# A nanobody against the helix and strand of Prp

A phenylalanine sits partway along a strand of the target, offering a binder both an aromatic ring to lean against and a backbone to pair with. Nearby lie a helix and a loop rich in acidic residues. The target is the ribosomal processing cysteine protease Prp from Coprococcus, and the binder is a nanobody.

Target sequence: MINVSLFEDSNKNVVGFEVSGHAEYADPGMDIVCSAVSALTITVINSIEEQCDDDFYSDFHQETGYISLHFHGEPSDTALIILRLFRCGMMGLEESYGDYILITFKEV

Starting nanobody: EVQLVESGGGLVQPGGSLRLSCAASGFTLGDYFMSWVRQAPGKGLEWIGRILLTGVTRYNPSLKSLVTISRDNSKNTLYLQMNSLRAEDTATYYCARANGISRGRPLYGMDYWGQGTTVTVSS

Predicted structure:
């Protein structure tokens, strides 16, 4: 099971996230669910790093499939747009692979 | 048991090219963020760039035109190609493993470092 925590502000903007676990859809290296989640998550982090000047940090623990993104302060308008993409993409993956992905929204 | 061993340093003429290697053992190199960092004599650490888990590379903007980072998963080895070297590129070059990234702190999350290999650019 992949657990996705989307952190939301009072306006329902995504302002950070945590992803952890493994889908166990298939064996490692052939797991298209894990691959799709990883590709989306890493692309979002790369896009924020490349296109924004925000002060953020991200941690990765390979053994648990853990990836996080946190901002020091309010995300910029560009970062909020990229985080909306992440939300949209993850909700689409959960719709297709709901037995393997669980999304939780947490107000911060 | 985690080890990083840099090699390929030495004396090179200005305008020359050099490829550094970082042999990793005790872990799979492609599972971590890997960086190259350098330290010129009497100066602080300067982050050169990193390779992300997907194989995508990111560079210090001031060095982007001079360097290329790559890896060979079959040899568990990270590479730094340097071109058009200048005297100011004289430094000890390190590879480092990281389990995170941070915008304002390019050295964030680095848990293992190699011993370094020295590059001297001199005519």
């Amino acid at each position: 099971m992949i657990n996705v925590s989307l952190f939301e502000d009072s306006n329902k903007n995504v302002v950070g996230f945590e992803v952890s676990g493994h889908a166990e859809y298939a064996d490692p290296g052939m797991d298209i669910v894990c691959s799709a989640v990883s590709a989306l998550t890493i692309t979002v982090i790369n896009s924020i790093e490349e296109q924004c000047d925000d002060d953020f940090y991200s941690d990765f623990h390979q053994e648990t499939g853990y990836i996080s993104l946190h901002f020091h302060g309010e995300p910029s308008d560009t970062a909020l747009i990229i985080l909306r993409l992440f939300r949209c993409g993850m909700m689409g993956l959960e719709e297709s692979y709901g037995d393997y992905i669980l999304i939780t929204f947490k107000e911060v | 048991e985690v080890q990083l061993v840099e090699s390929g340093g030495g004396l090179v003429q200005p305008g020359g090219s050099l490829r550094l290697s970082c042999a990793a053992s005790g872990f799979t190199l492609g599972d971590y963020f890997m960086s190259w960092v350098r330290q010129a004599p009497g100066k602080g650490l300067e982050w050169i760039g990193r390779i992300l888990l997907t194989g995508v590379t990111r560079y210090n903007p001031s060095l982007k035109s001079l360097v290329t980072i790559s890896r060979d998963n079959s040899k568990n080895t990270l590479y730094l190609q340097m071109n058009s070297l200048r005297a100011e590129d004289t430094a000890t070059y390190y590879c480092a493993r990281a389990n995170g990234i941070s915008r304002g702190r390019p050295l964030y999350g680095m848990d293992y470092w190699g011993q370094g290999t020295t590059v001297t650019v001199s005519s």

All structures and outcomes here are computed predictions, not measurements, and real binding may differ. Residues are numbered sequentially along each chain, not by an antibody scheme.

At the start, the binder's CDR3 loop runs along the target strand, with Asn99, Ile101 and Arg103 forming backbone hydrogen bonds to target Phe60, Ser58 and Phe56, respectively. CDR2 faces the helix, where binder Arg50 makes a salt bridge with target Glu49. Each candidate adds one mutation to the running best, initially this design.

## CDR1 beside target Gln62

The first candidate makes Asp31→Asn in the binder's CDR1, where the aspartate only grazes target Phe60 and Gln62. Binding is expected to stay level with the running best, so Asp31 remains. The asparagine just brushes Gln62, suggesting that the charge matters little at this rim of the interface.

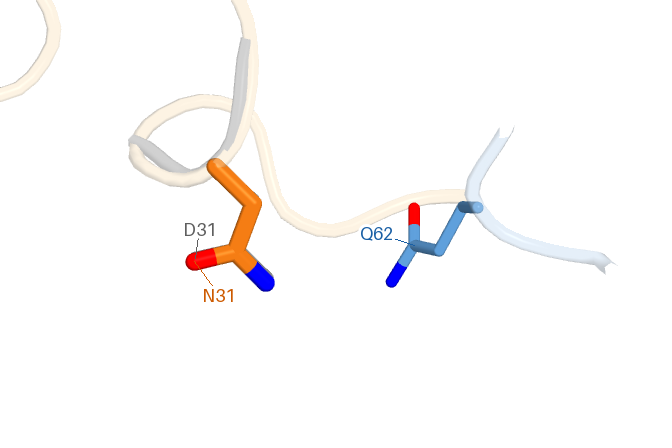
Asp31→Asn beside target Gln62, with the old binder laid onto the new pose, the old side chain in gray, the new one in orange and the target in blue. Throughout, dashed lines are the polar contacts of just the one model drawn; the text goes by what most predictions agree on, which may be fewer bonds.

Asp31→Tyr replaces the same lightly engaged aspartate with an aromatic ring. The predicted binding call is no real change, and the mutation is not kept. The tyrosine rests against target Gln62, while binder Arg103 loses its packing with target Asp54. An added contact at the rim need not improve the whole.

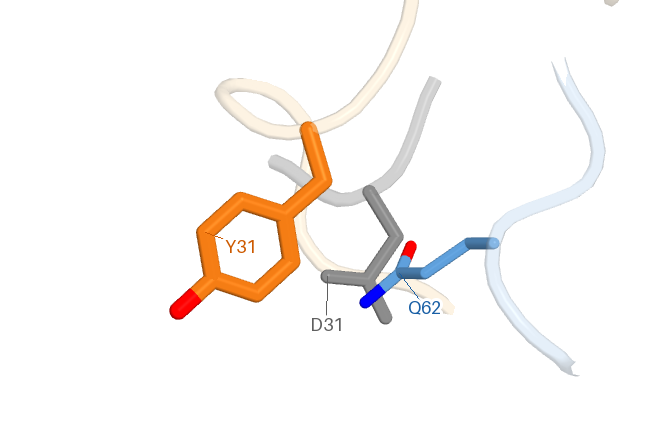
Asp31→Tyr, shown with target Gln62.

## CDR3 along the strand and acidic loop

Tyr108→Gln changes a binder residue that lies against target Tyr57 and Asp59 and hydrogen bonds to the latter. Predicted binding goes down. The variant cannot be placed reliably on the target, so its contacts are unknown, but a flexible amide may be a poor substitute for a ring that provides broad packing and a firmly positioned hydroxyl.

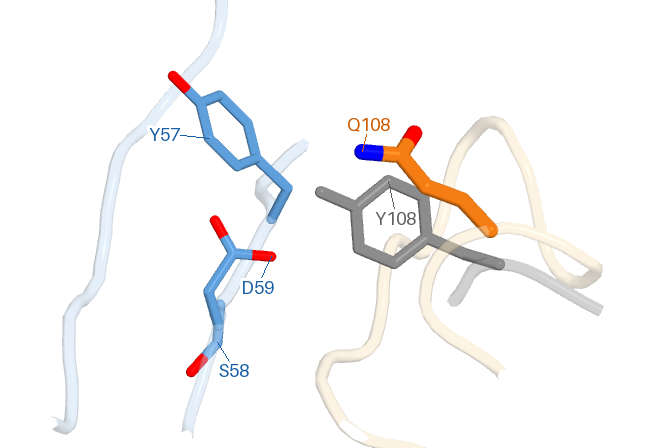
Tyr108→Gln, shown with target Tyr57, Ser58 and Asp59.

Gly104→Lys adds a side chain where the binder only skims target Asp55. Binding is expected to increase, and this candidate becomes the running best. Lys104 lies against Asp55, and binder Arg103 gains a hydrogen bond to the backbone of target Asp54, although binder Ser102 loses its bond to the backbone of target Phe56. A positive charge plausibly suits this run of target aspartates from 53 to 55.

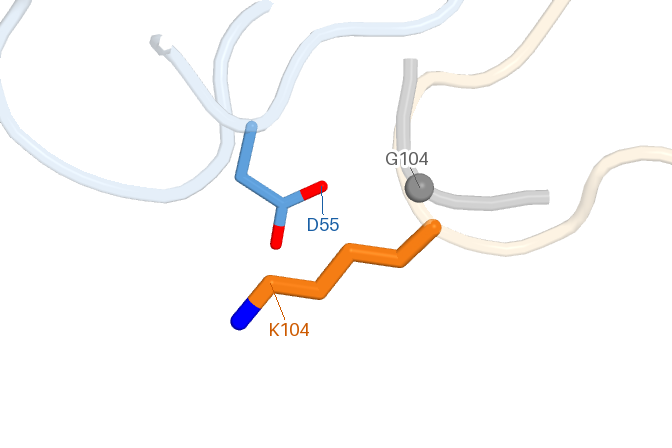
Gly104→Lys, shown with target Asp55.

With Lys104 in place, Tyr108→Arg replaces a tyrosine that now touches and hydrogen bonds to target Asp59. The computed call for binding is a loss. The arginine forms a salt bridge with Asp59 and contacts target Tyr57, which looks attractive, so the contacts alone do not explain the result. The ring's shape and rigidity may count for more than matching charges.

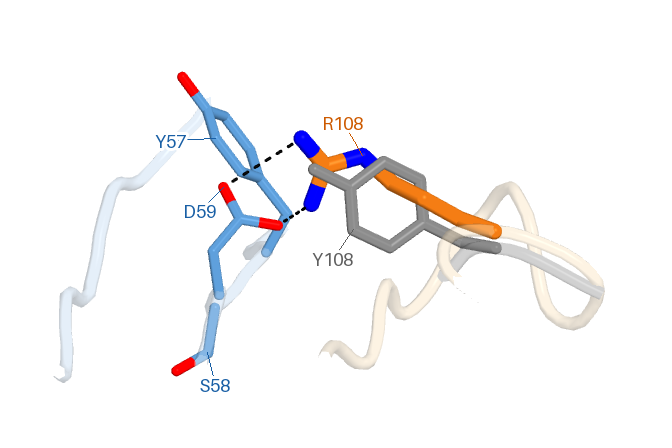
Tyr108→Arg, shown with target Tyr57, Ser58 and Asp59.

Ser102→Lys lengthens a small binder residue that sits against target Tyr57. Modelled binding goes down. The lysine keeps that contact, and binder Thr54 gains a hydrogen bond to target Asn46. No lost contact accounts for the decline; perhaps a long side chain is costly to confine here without an acidic partner.

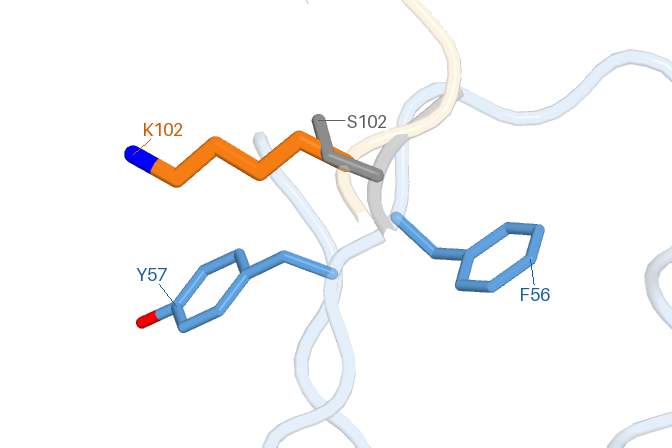
Ser102→Lys, shown with target Phe56 and Tyr57.

Gly100→Tyr puts a ring on a binder glycine that lightly meets target Ser58, Asp59 and Phe60. Binding is expected to decrease sharply relative to the running best, and no dependable bound arrangement emerges. Because its neighbours Asn99 and Ile101 both pair with the target backbone, a bulky residue here could force the strands apart.

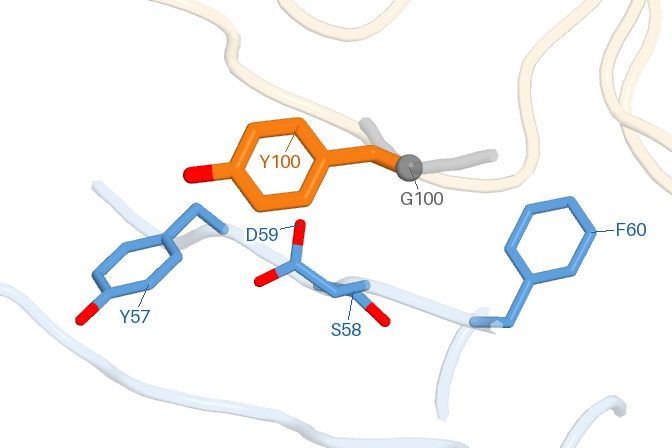
Gly100→Tyr, with the variant laid onto the earlier design's pose beside target Tyr57, Ser58, Asp59 and Phe60.

Arg103→Trp alters a heavily connected binder residue. The arginine hydrogen bonds to the backbones of target Glu49, Cys52 and Asp54, rests against Glu49, Asp53, Asp55 and Phe56, and pairs its own backbone with Phe56. The predicted call is a large loss, with the binder's position left uncertain. Arginine can donate hydrogen bonds to several carbonyls at once, an arrangement that tryptophan probably cannot reproduce.

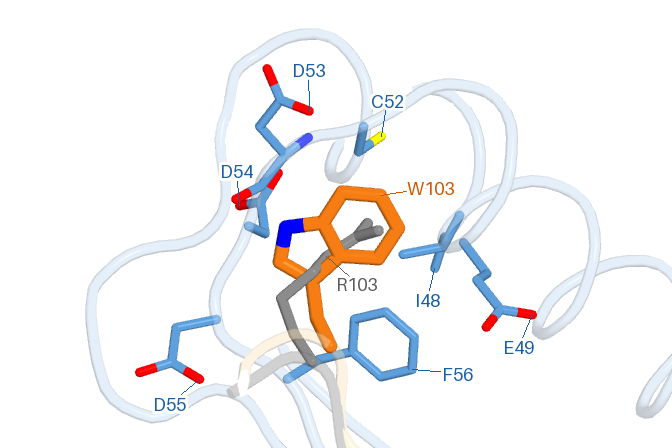
Arg103→Trp, shown with target Ile48, Glu49 and Cys52 through Phe56.

## Around target Glu49 and the neighbouring strand

In CDR2, Arg58→Trp replaces a binder arginine that contacts target Glu49 and Glu50 and forms a salt bridge with Glu49. Predicted binding falls. Tryptophan still touches both glutamates, but the salt bridge is gone, and binder Arg103 loses its hydrogen bond to target Asp54 and its packing with Asp55. Covering this acidic surface seems less useful than complementing its charge.

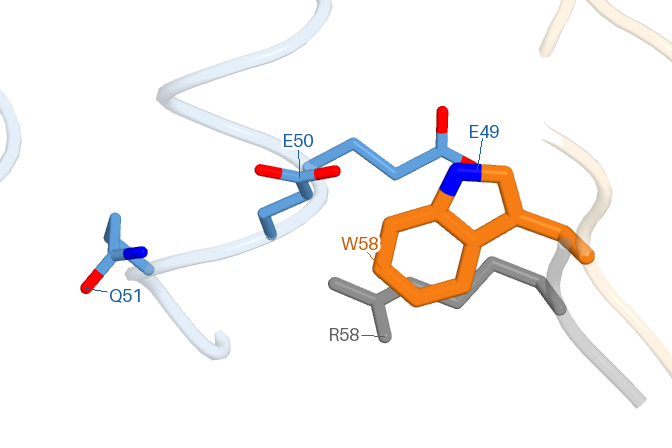
Arg58→Trp, shown with target Glu49, Glu50 and Gln51.

Arg103→Ile puts a short, branched hydrocarbon in place of the binder arginine that reaches the backbones of target Glu49, Cys52 and Asp54. Binding is expected to decrease greatly, and the model finds no trustworthy placement. With both a large and a smaller hydrophobic residue faring badly, the likely requirement is arginine's combination of reach, charge and hydrogen bond donors.

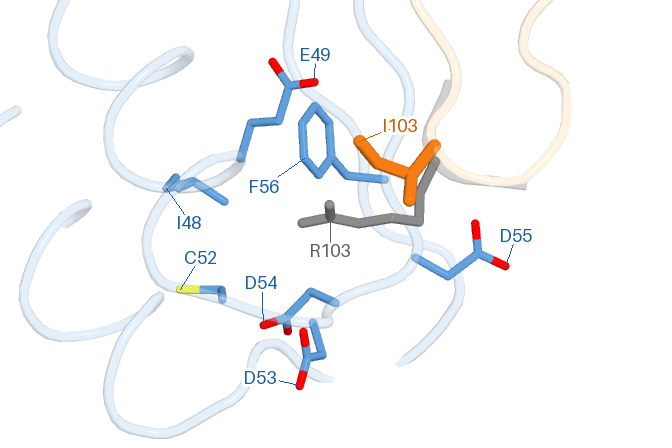
Arg103→Ile, shown with target Ile48, Glu49 and Cys52 through Phe56.

Arg58→Gln offers a neutral polar group where the binder arginine pairs with target Glu49 and touches Glu50. The modelled binding call is a loss. Glutamine hydrogen bonds to Glu49 but gives up the salt bridge and the packing. Tryptophan keeps packing and glutamine keeps polarity, yet neither suffices, which points to the positive charge.

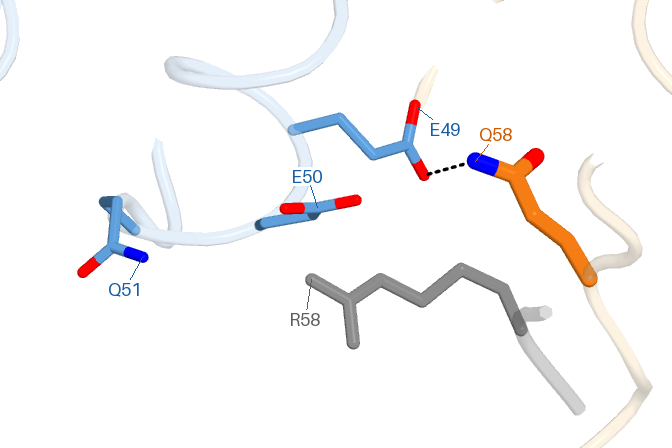
Arg58→Gln, shown with target Glu49, Glu50 and Gln51.

Back in CDR3, Tyr108→Ile removes the ring and hydroxyl that engage target Asp59. Computed binding goes down steeply, and the complex is too uncertain for its contacts to be read. Isoleucine has neither an aromatic face nor a side chain able to hydrogen bond. Glutamine and arginine retain hydrogen bond donors, which may be why their losses are milder.

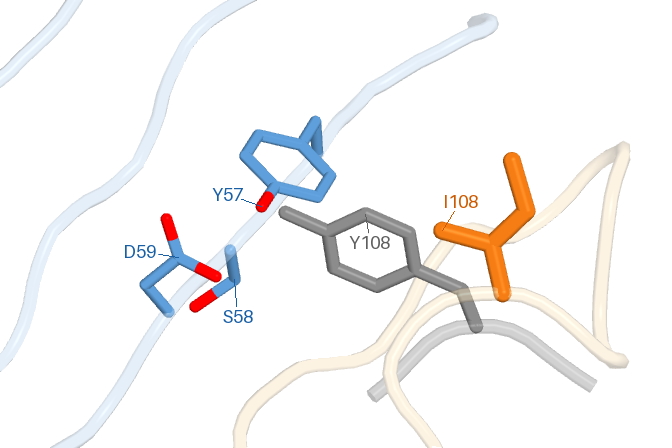
Tyr108→Ile, shown with target Tyr57, Ser58 and Asp59.

Ser102→Val swaps the binder serine beside target Tyr57 for a branched, nonpolar residue. Binding is expected to fall far below that of the running best, and the binder has no reliable placement. Valine generally suits strands, but this result and the lysine result together suggest that the position prefers serine's small size or its hydroxyl.

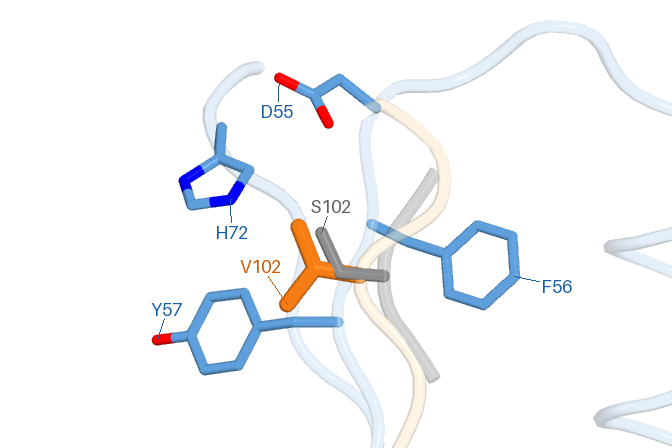
Ser102→Val, shown with target Asp55, Phe56, Tyr57 and His72.

## CDR2 across the helix face

The running best still differs from the start only by Lys104. Leu53→Gln now changes a binder leucine that leans on target Ile42. The predicted call is a large gain, and this candidate becomes the running best. Gln53 keeps the Ile42 contact and hydrogen bonds to target Asn46 through both side chain and backbone. Binder Thr54 also bonds to Asn46 in both ways, and binder Tyr32 bonds to target Gln62.

Some contacts lapse: binder Arg58 with target Glu50, binder Ser102 with target Tyr57, and the bond from binder Arg103 to target Asp54. The network around Asn46 probably outweighs them, with glutamine's methylene groups preserving the packing while its amide meets a polar neighbour.

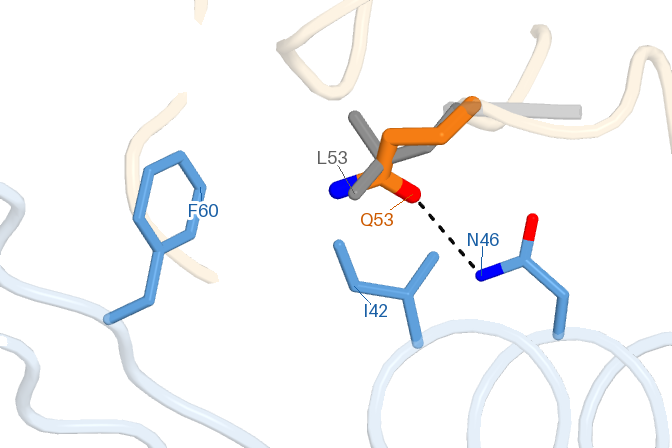
Leu53→Gln, shown with target Ile42, Asn46 and Phe60.

Val56→Lys introduces a positive charge where the binder valine rests against target Glu50. Predicted binding goes down, so Val56 stays. The lysine touches Glu50 without forming a salt bridge. Binder Leu52 and Thr54 gain contacts with Glu50, while binder Arg103 regains its bond to target Asp54 but loses a salt bridge with Asp53. These mixed changes give no clear cause, but a nearby acid evidently does not guarantee that lysine will help.

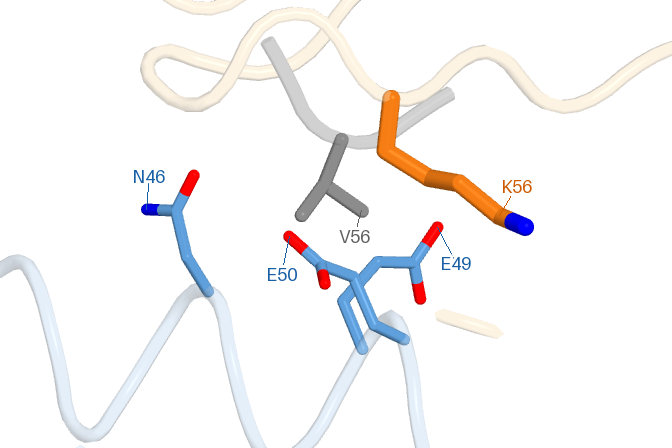
Val56→Lys, shown with target Asn46, Glu49 and Glu50.

Thr54→Met replaces a binder threonine that touches target Asn46 and hydrogen bonds to it through side chain and backbone. Binding is expected to increase, and the mutation joins the running best. Met54 keeps the backbone bond and spreads across target Ile42, Thr43 and Asn46, while binder Val56 gains contacts with target Asn46 and Glu49. Binder Phe33 loses touch with target Phe60, and binder Arg103 trades its salt bridge with target Asp53 for a bond to that residue's backbone. Broader packing on the helix seems to repay the loss of the hydroxyl.

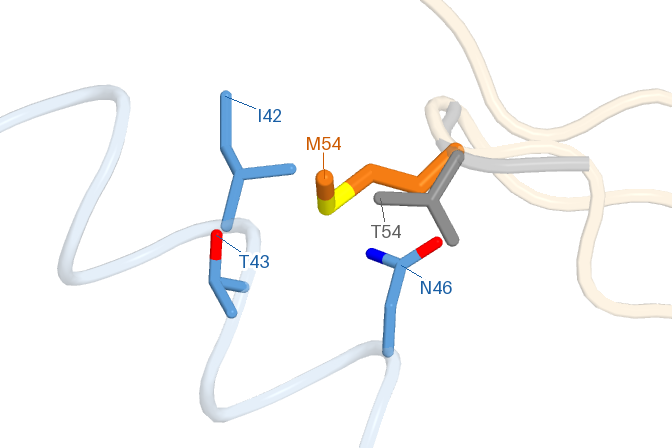
Thr54→Met, shown with target Ile42, Thr43 and Asn46.

Gln53→Phe puts an aromatic ring in place of the binder glutamine that contacts target Ile42 and hydrogen bonds to Asn46. The computed binding call is a loss. Phenylalanine sits against target Ile42 and Phe60, but the bonds from position 53 to Asn46 disappear, as does the one from the backbone of binder Met54. Like leucine, it offers packing alone, which supports the idea that the amide helps hold this loop against the helix.

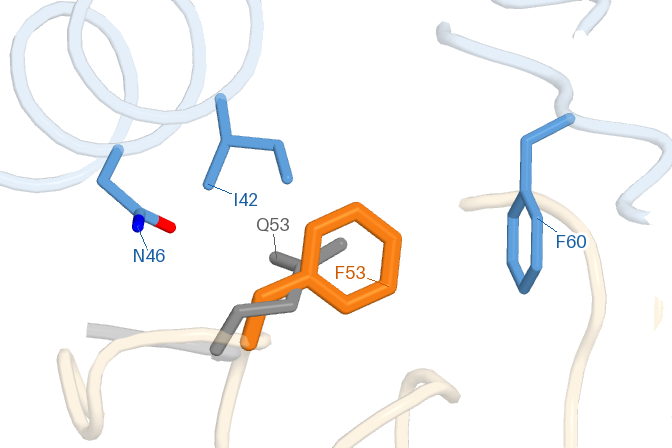
Gln53→Phe, shown with target Ile42, Asn46 and Phe60.

## The whole interface

The best design overall carries Leu53→Gln, Thr54→Met and Gly104→Lys. It is predicted to bind far better than the starting nanobody, and its interface is modelled with confidence.

Final nanobody: EVQLVESGGGLVQPGGSLRLSCAASGFTLGDYFMSWVRQAPGKGLEWIGRILQMGVTRYNPSLKSLVTISRDNSKNTLYLQMNSLRAEDTATYYCARANGISRKRPLYGMDYWGQGTTVTVSS

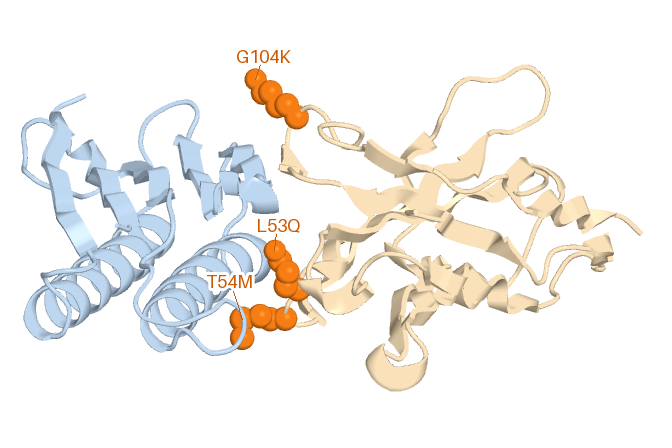
The final complex, with the target in pale blue, the binder in pale orange and the side chains that differ from the start as orange spheres.

Along the target strand, the predictions favor a CDR3 that pairs backbone to backbone through binder positions 99, 101 and 103, with a glycine at 100, a serine at 102 and a tyrosine at 108 to meet target Asp59. At the acidic helix end and loop, they favor well placed positive charges: binder Arg103 reaching the backbone carbonyls, Lys104 pairing with target Asp55, and Arg58 pairing with target Glu49 and Asp53. Binder Arg50 also pairs with Glu49, though no mutation tests it. On the helix face, they favor a glutamine at binder position 53 to hydrogen bond with target Asn46, and a methionine at 54 to cover target Ile42 and Thr43.

The predictions argue against bulk at binder positions 100 and 102, neutral replacements for the arginines at 58 and 103, loss of the tyrosine at 108, a purely hydrophobic residue at 53, and lysine at 56. Position 31 appears indifferent to the changes tried. Although this surface is acidic, added positive charge is predicted to help only at 104 among the places tested, so each side chain has to suit its own local geometry.